# Fitting a nanobody to a Kribbella anti-sigma factor antagonist

The site on this target, an anti-sigma factor antagonist from Kribbella, mixes acidic loops with a tyrosine and small nonpolar side chains. Carboxylates are costly to pull out of water, while nonpolar groups benefit from burial, and a binder has to accommodate both at close quarters. Every structure and outcome here is computed rather than measured.

Target sequence: MTEYAVADAGTTNGVHAVRLCGEVDLTNATDVREAISRIASPDAAVIVIDLTETAYLDSSGIAMLFHLAERLTQRRQTLRIVVPPNSPLRAALDLTTLPQTIPIQPTLE

Starting nanobody: QVQLVESGGGLVQAGGSLRLSCGASGTIGRILIWGWYRQASGKQRELVASIAESGATLYADSVKGRFTISRDNAKNTVYLQMNSLKPEDTAVYYCKARISYGRGSVKYWGQGTQVTVSS

Numbering is sequential along each chain and follows no antibody scheme. Mutations always belong to the binder. Each design is built on and compared with the baseline, the best design so far.

## The acidic loops and their tyrosine

In the starting model, K96, R98 and K107 of the binder's CDR3 form salt bridges among target E3, E23 and D25, while CDR1 lies against target Y56.

The binder bearing I33T+L58R+S105N is predicted to fall far below the baseline. Originally, I33 in CDR1 rests on target E23, A55 and Y56, L58 in CDR2 meets target E53, and S105 in CDR3 grazes target Y56. Threonine offers less nonpolar surface than isoleucine, a possible cost, but the mutant has no reliable pose to inspect.

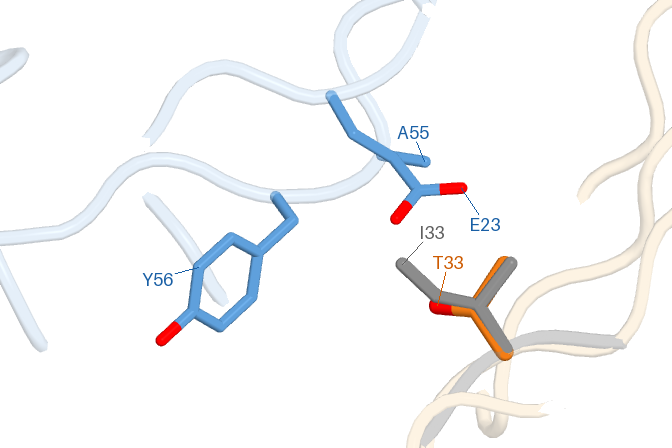
I33T overlaid on the baseline pose, with the old side chain gray, the new one orange, and target E23, A55 and Y56 blue. These views use one predicted model apiece and draw its polar contacts as dashes; the discussion ignores those that don't recur across predictions.

The I33Q+R98D+S105Y mutant is classed as strongly reducing predicted affinity. Binder R98 normally pairs with target E23 and D25 and leans on Y56. Aspartate would put a negative charge beside those acids. Repulsion could explain why no convincing complex emerges, although the other mutations may contribute.

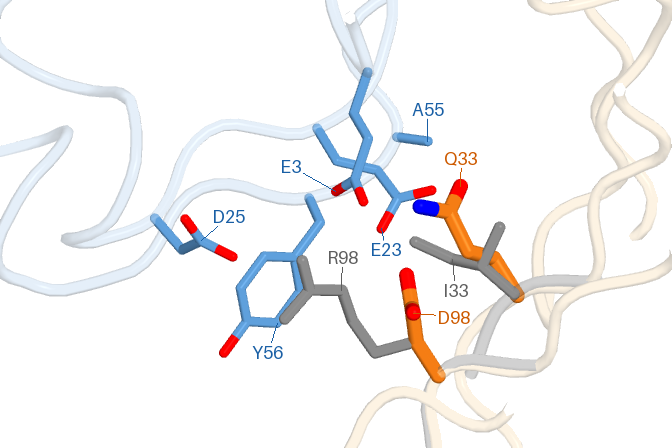
I33Q+R98D overlaid on the baseline pose near target E23, D25, A55 and Y56.

Against the target, L32I+R98M is expected to perform far worse than the baseline. Isoleucine changes the branching where binder L32 meets target Y56. Methionine keeps a long side chain at 98 but cannot form salt bridges. The pose becomes uncertain without any added negative charge, suggesting that losing the attraction may be costly in itself.

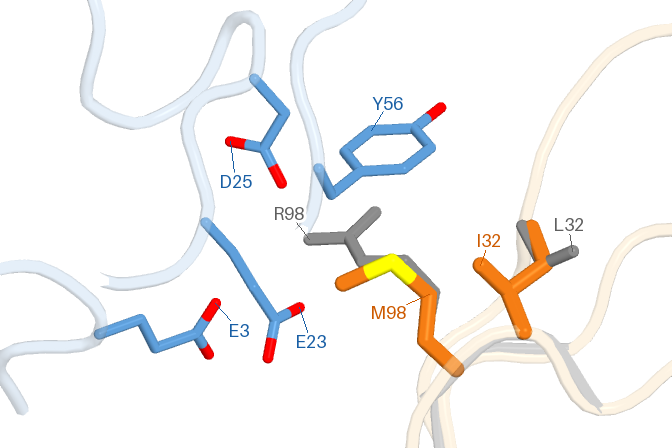
L32I+R98M in the baseline pose, beside target E23, D25 and Y56.

The computed effect of L32Y+R98L+K107E is highly unfavorable for binding. Leucine removes the charge at 98, glutamate reverses the charge that binder K107 presents to target E3 and D25, and tyrosine adds bulk beside target Y56. No dependable pose results, plausibly because CDR3 no longer complements the acids.

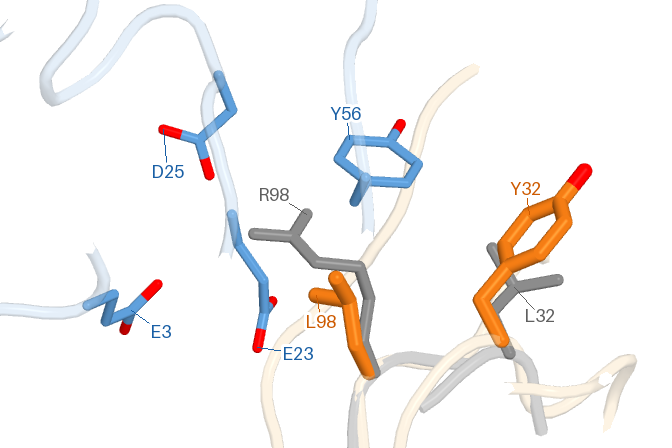
L32Y+R98L superimposed on the baseline, with target E23, D25 and Y56.

L32Y+I33A+K96H is predicted to render the nanobody much less potent at binding. Binder R98 survives, yet the model cannot place this design with confidence. Alanine would give up much of the packing of I33, and histidine, short and mostly neutral, is unlikely to keep the salt bridges from K96 to target E3 and E23.

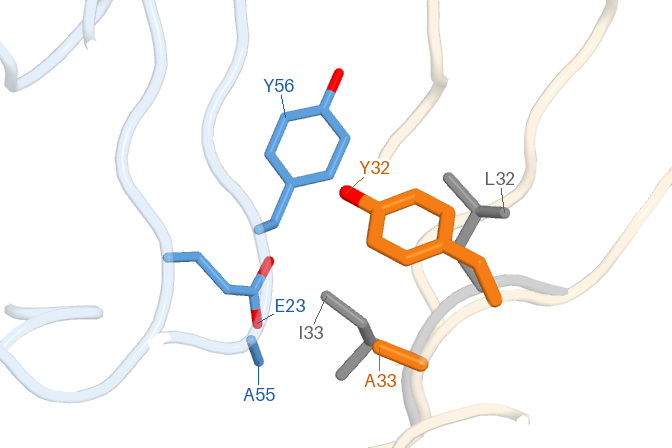
L32Y+I33A overlaid on the baseline pose at target E23, A55 and Y56.

For I33R+L58K, the computed verdict is severely destabilizing for binding. Both mutations add positive charge near target acids, E23 and E53 respectively, but no credible arrangement appears. The original nonpolar side chains pack against these glutamates, so fit may matter more here than opposite charge.

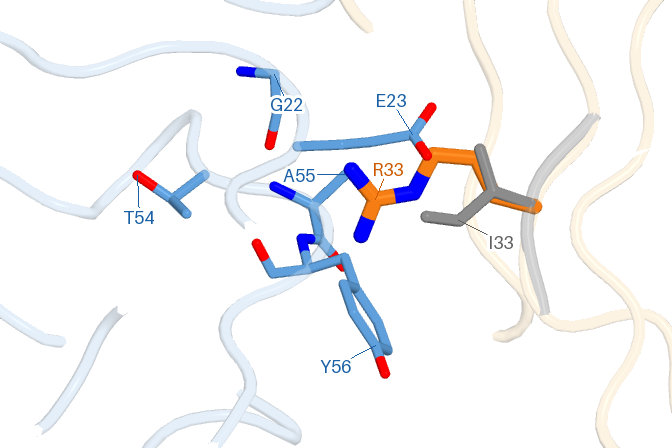
I33R in the baseline pose, among target G22, E23, T54, A55 and Y56.

The binder bearing L58V+K96N+K107S is predicted to trail the baseline by a wide margin. Valine shortens the side chain touching target E53, and neutral residues replace the lysines that pair with target E3, E23 and D25. The pose is unresolved, which suggests that binder R98 cannot hold the site unaided.

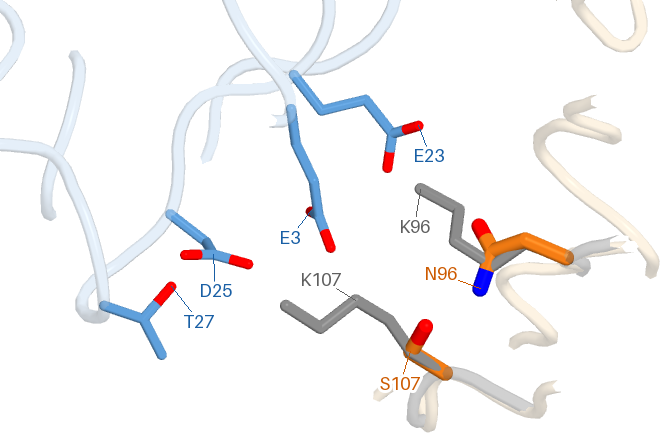
K96N+K107S superimposed on the baseline near target E3, E23 and D25.

The L58D+R98T mutant is classed as sharply lowering predicted affinity. Aspartate brings an acid to the position resting on target E53, while threonine has neither the reach nor the charge to bridge to target E23 and D25. Either could account for the lack of a trustworthy pose.

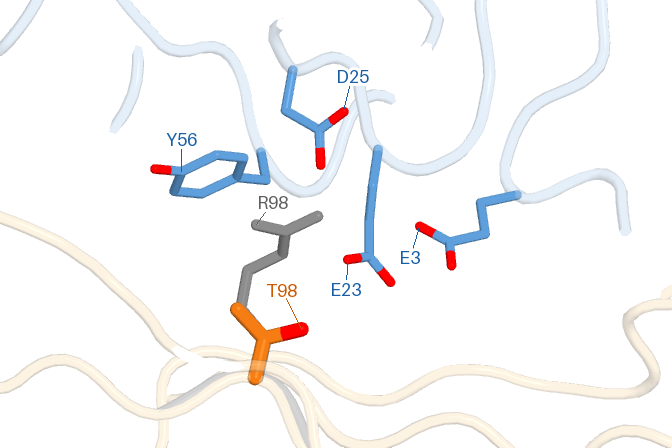
R98T overlaid on the baseline pose, facing target E23, D25 and Y56.

Against the target, R98Y+K107R performs far worse than the baseline in the prediction. Tyrosine could in principle pack against target Y56, and arginine preserves the charge facing target E3 and D25. Still no clear binding mode emerges, so neither appears to make up for the lost arginine at 98.

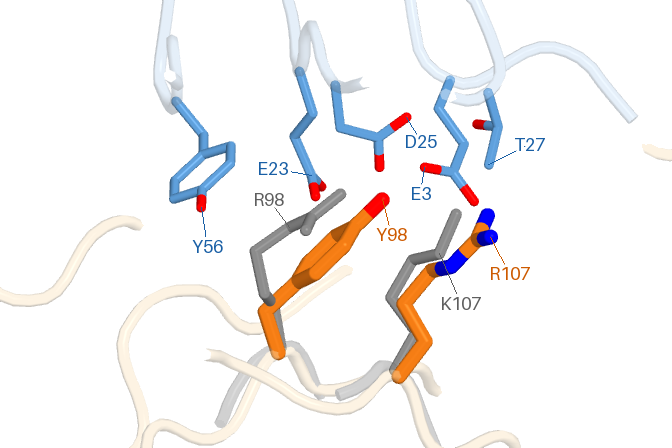
R98Y+K107R in the baseline pose, with target E3, E23, D25 and Y56.

## CDR2 and the tip of CDR3

The modelled effect of I33T+T57N+S105F is strongly unfavorable for binding. Binder T57 and S105 only brush target E53 and Y56 respectively, whereas I33 is well packed. The mutant cannot be placed reliably. Every design replacing I33 has fared badly, hinting that its shape matters, though it never changes alone.

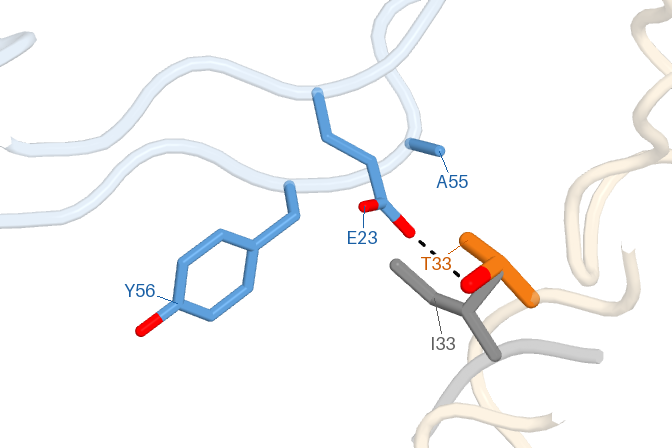
I33T beside target E23, A55 and Y56.

L58R+R103S+S105G is predicted to make the nanobody more potent at binding, and this design becomes the baseline. The pose shifts. Binder position 58 leaves target E53, and the arginine lies against C21 on a target strand. G105 makes a backbone hydrogen bond to target Y56, perhaps because glycine lets the loop approach more closely. Position 103 has no steady contact before or after.

Elsewhere, framework L47 gains contact with target E3, while binder I33 loses target Y56, binder R45 loses target M1, and binder K96 loses its salt bridge to target E3. No single mutation can take the credit, and the poor showing of I33T+L58R+S105N warns that L58R is no guarantee.

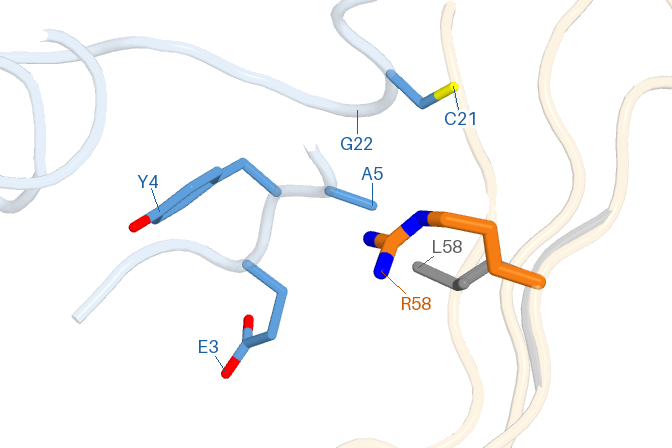
L58R, with the previous binder overlaid on the new pose, near target E3, Y4, A5, C21 and G22.

## The rim around target Y56, P88 and C21

For L32Y+R98W+S103Y, the predicted verdict is heavily destabilizing for binding. In the new baseline, binder L32 touches target Y56 and P88, R98 still pairs with target E23 and D25, and S103 has no steady partner. The aromatic replacements yield no reliable complex, possibly through crowding and the loss of those salt bridges.

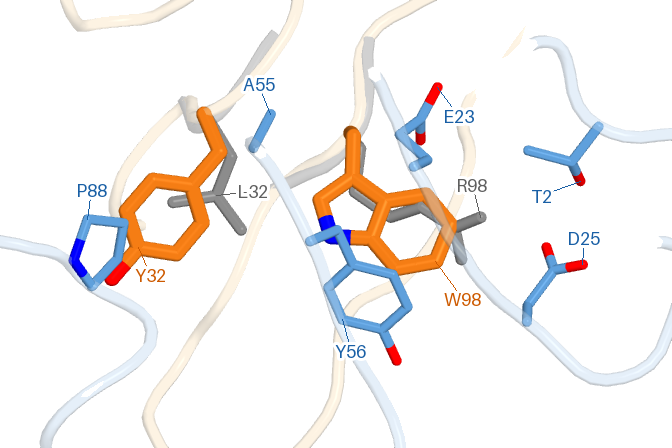
L32Y+R98W superimposed on the baseline at target E23, D25, Y56 and P88.

The binder bearing R30E+A56D+R98M is expected to underperform the baseline badly. Binder R30 in CDR1 rests on target P88, while A56 in CDR2 makes no lasting contact. Each mutation makes the nanobody more negative opposite an acidic site, and R98M again removes the salt bridges. Both are plausible reasons why the pose becomes uncertain.

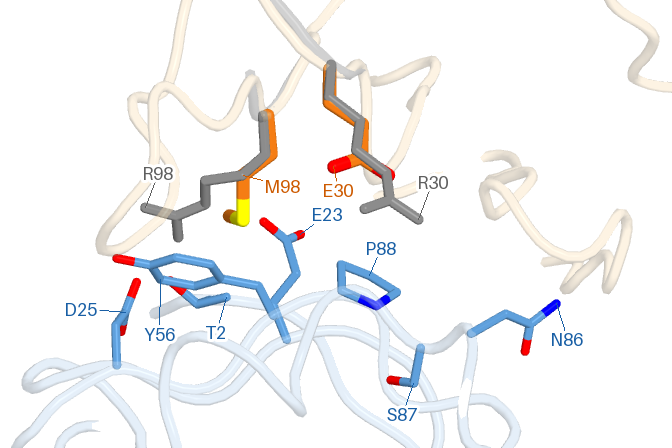
R30E+R98M in the baseline pose, with target E23, D25, Y56 and P88.

The S103Y+G105Y mutant is classed as greatly reducing computed affinity. Binder S103 has no regular contact to lose, but the backbone of G105 bonds to target Y56. A large ring at 105 may prevent that approach, although without a dependable pose the tyrosine at 103 cannot be excluded as a cause.

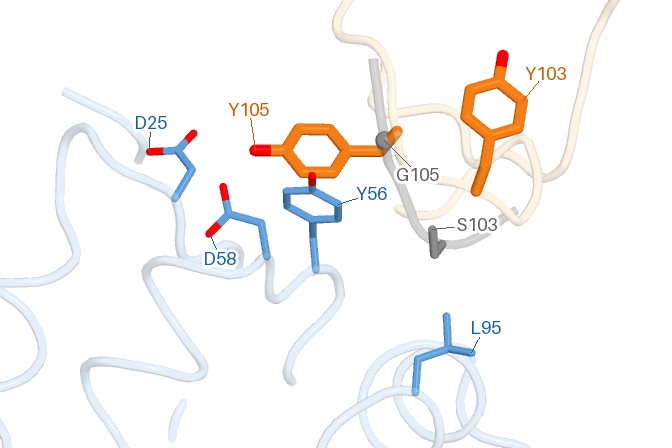
S103Y+G105Y overlaid on the baseline pose near target D25, Y56, D58 and L95.

Against the target, R58K+S103G is predicted to do far worse than the baseline. The mutations look mild, yet the model finds no settled placement. Lysine keeps the charge but lacks arginine's flat guanidinium group, which may matter for packing on target C21. Glycine at 103 could also loosen an already glycine-rich loop.

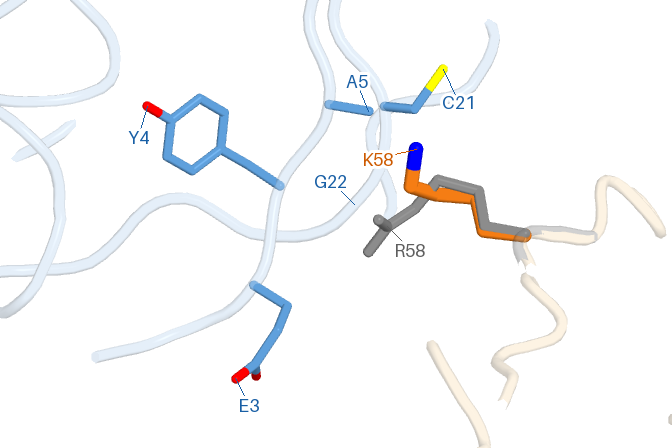
R58K superimposed on the baseline beside target E3, A5 and C21.

The predicted effect of L32K+G104E is very unfavorable for binding. Lysine puts a charge where binder L32 meets the rings of target Y56 and P88. Glutamate adds bulk and charge where G104 only skims target Y56. No firm pose results, perhaps because these charges are costly to bury.

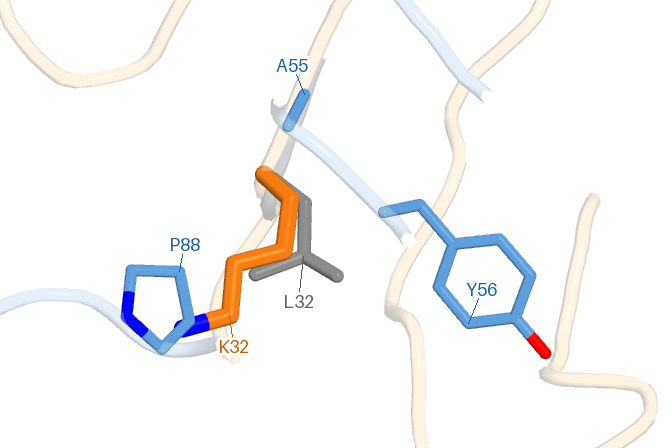
L32K in the baseline pose, next to target A55, Y56 and P88.

## The flanks at target E53, L95 and C21

A52I+S103I is predicted to render the nanobody much more potent at binding, and both mutations join the baseline. Neither position had a steady contact before. Now I52 in CDR2 lies against target E53 and A55, and I103 in CDR3 reaches L95 on a target helix. The larger nonpolar side chains probably bury surface that alanine and serine left open, though their separate shares are unknown.

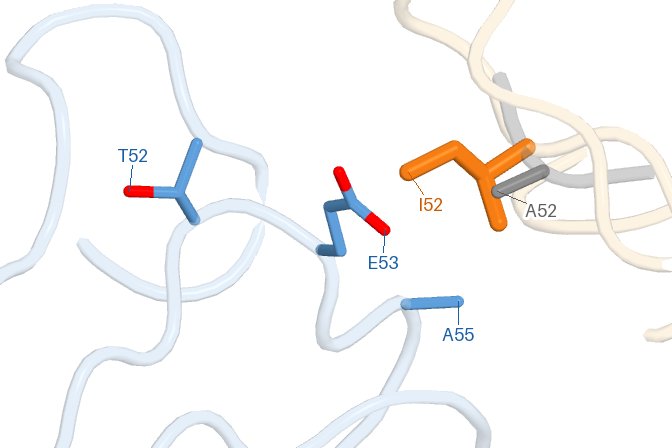
A52I beside target T52, E53 and A55.

For L32I+R58L, the modelled verdict is strongly destabilizing for binding. The pose shifts: binder position 32 keeps target Y56 but trades P88 for A55, and position 58 leaves target C21 and merely grazes A5. Binder R30, L47 and I103 lose target P88, E3 and L95 respectively. Binder K96 gains a salt bridge to target E3, and K107 to E3 and D25, but these apparently do not repay the lost packing.

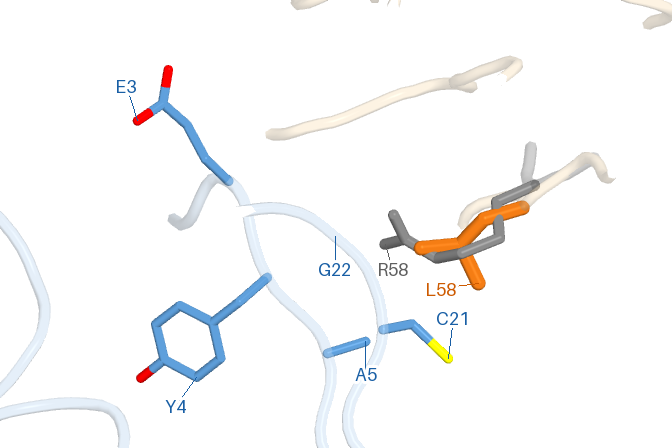
R58L near target E3, Y4, A5, C21 and G22.

The binder bearing I52A+A56S+R58L is predicted to fall far short of the baseline. Locally the changes look tolerable: binder A52 keeps target A55 while losing E53, S56 replaces packing on target E53 with a hydrogen bond, and L58 touches target A5 and C21. But the pose shifts, and binder L32, L47 and I103 lose target P88, E3 and L95 respectively, while K96 and K107 gain salt bridges to target E3. Both R58L designs show a similar exchange, suggesting that arginine helps set the orientation.

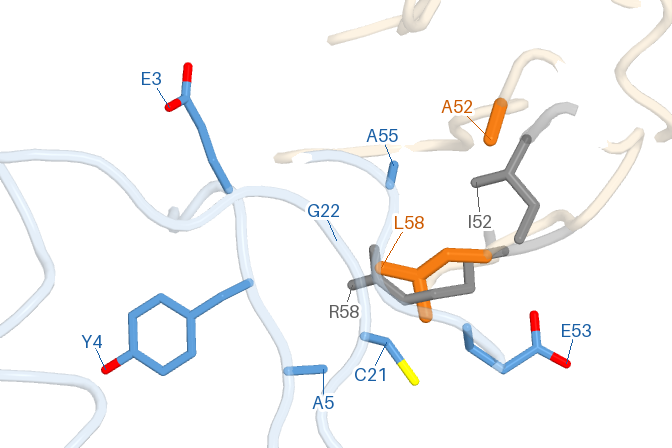
I52A+R58L with target A5, C21, E53 and A55.

## The whole interface

The best design overall carries A52I+L58R+R103I+S105G relative to the start. It is predicted to bind far better than the starting nanobody, and its interface is modelled with confidence.

Final sequence: QVQLVESGGGLVQAGGSLRLSCGASGTIGRILIWGWYRQASGKQRELVASIIESGATRYADSVKGRFTISRDNAKNTVYLQMNSLKPEDTAVYYCKARISYGIGGVKYWGQGTQVTVSS

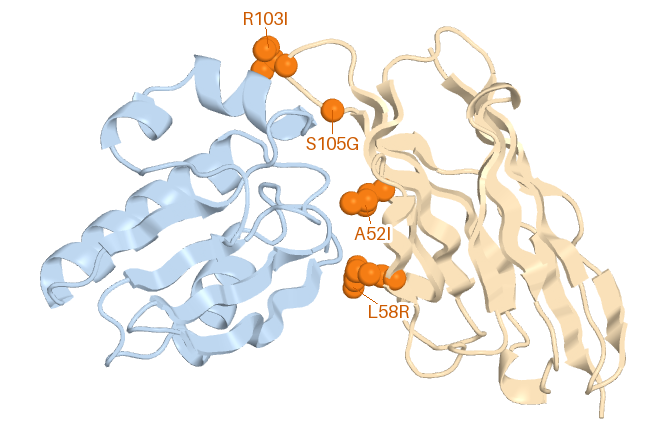
The final complex, with the target pale blue, the binder pale orange, and side chains that differ from the start as orange spheres.

The predictions favor a charged center surrounded by close packing. At the center, binder R98 pairs with target E23 and D25 and rests on Y56, supported by binder K96 on target E23. Binder K107 hydrogen-bonds to target T2.

Around this center, they favor branched nonpolar side chains: L32 on target Y56 and P88, I33 on target E23 and A55, I52 on target E53 and A55, and I103 on target L95. They also favor arginine at 58 against target C21, and glycine at 105 with its backbone bond to target Y56. Binder R30, L47 and A56 add packing on target P88, E3 and E53 respectively.

The predictions disfavor replacing binder R98 or I33, giving up R58, adding acidic residues, and placing aromatic rings at 32 or 105. Because the mutations come in combinations, each of these preferences is an inference. Extra salt bridges appear to be a poor trade on this target when they cost the packing at the edges of the site.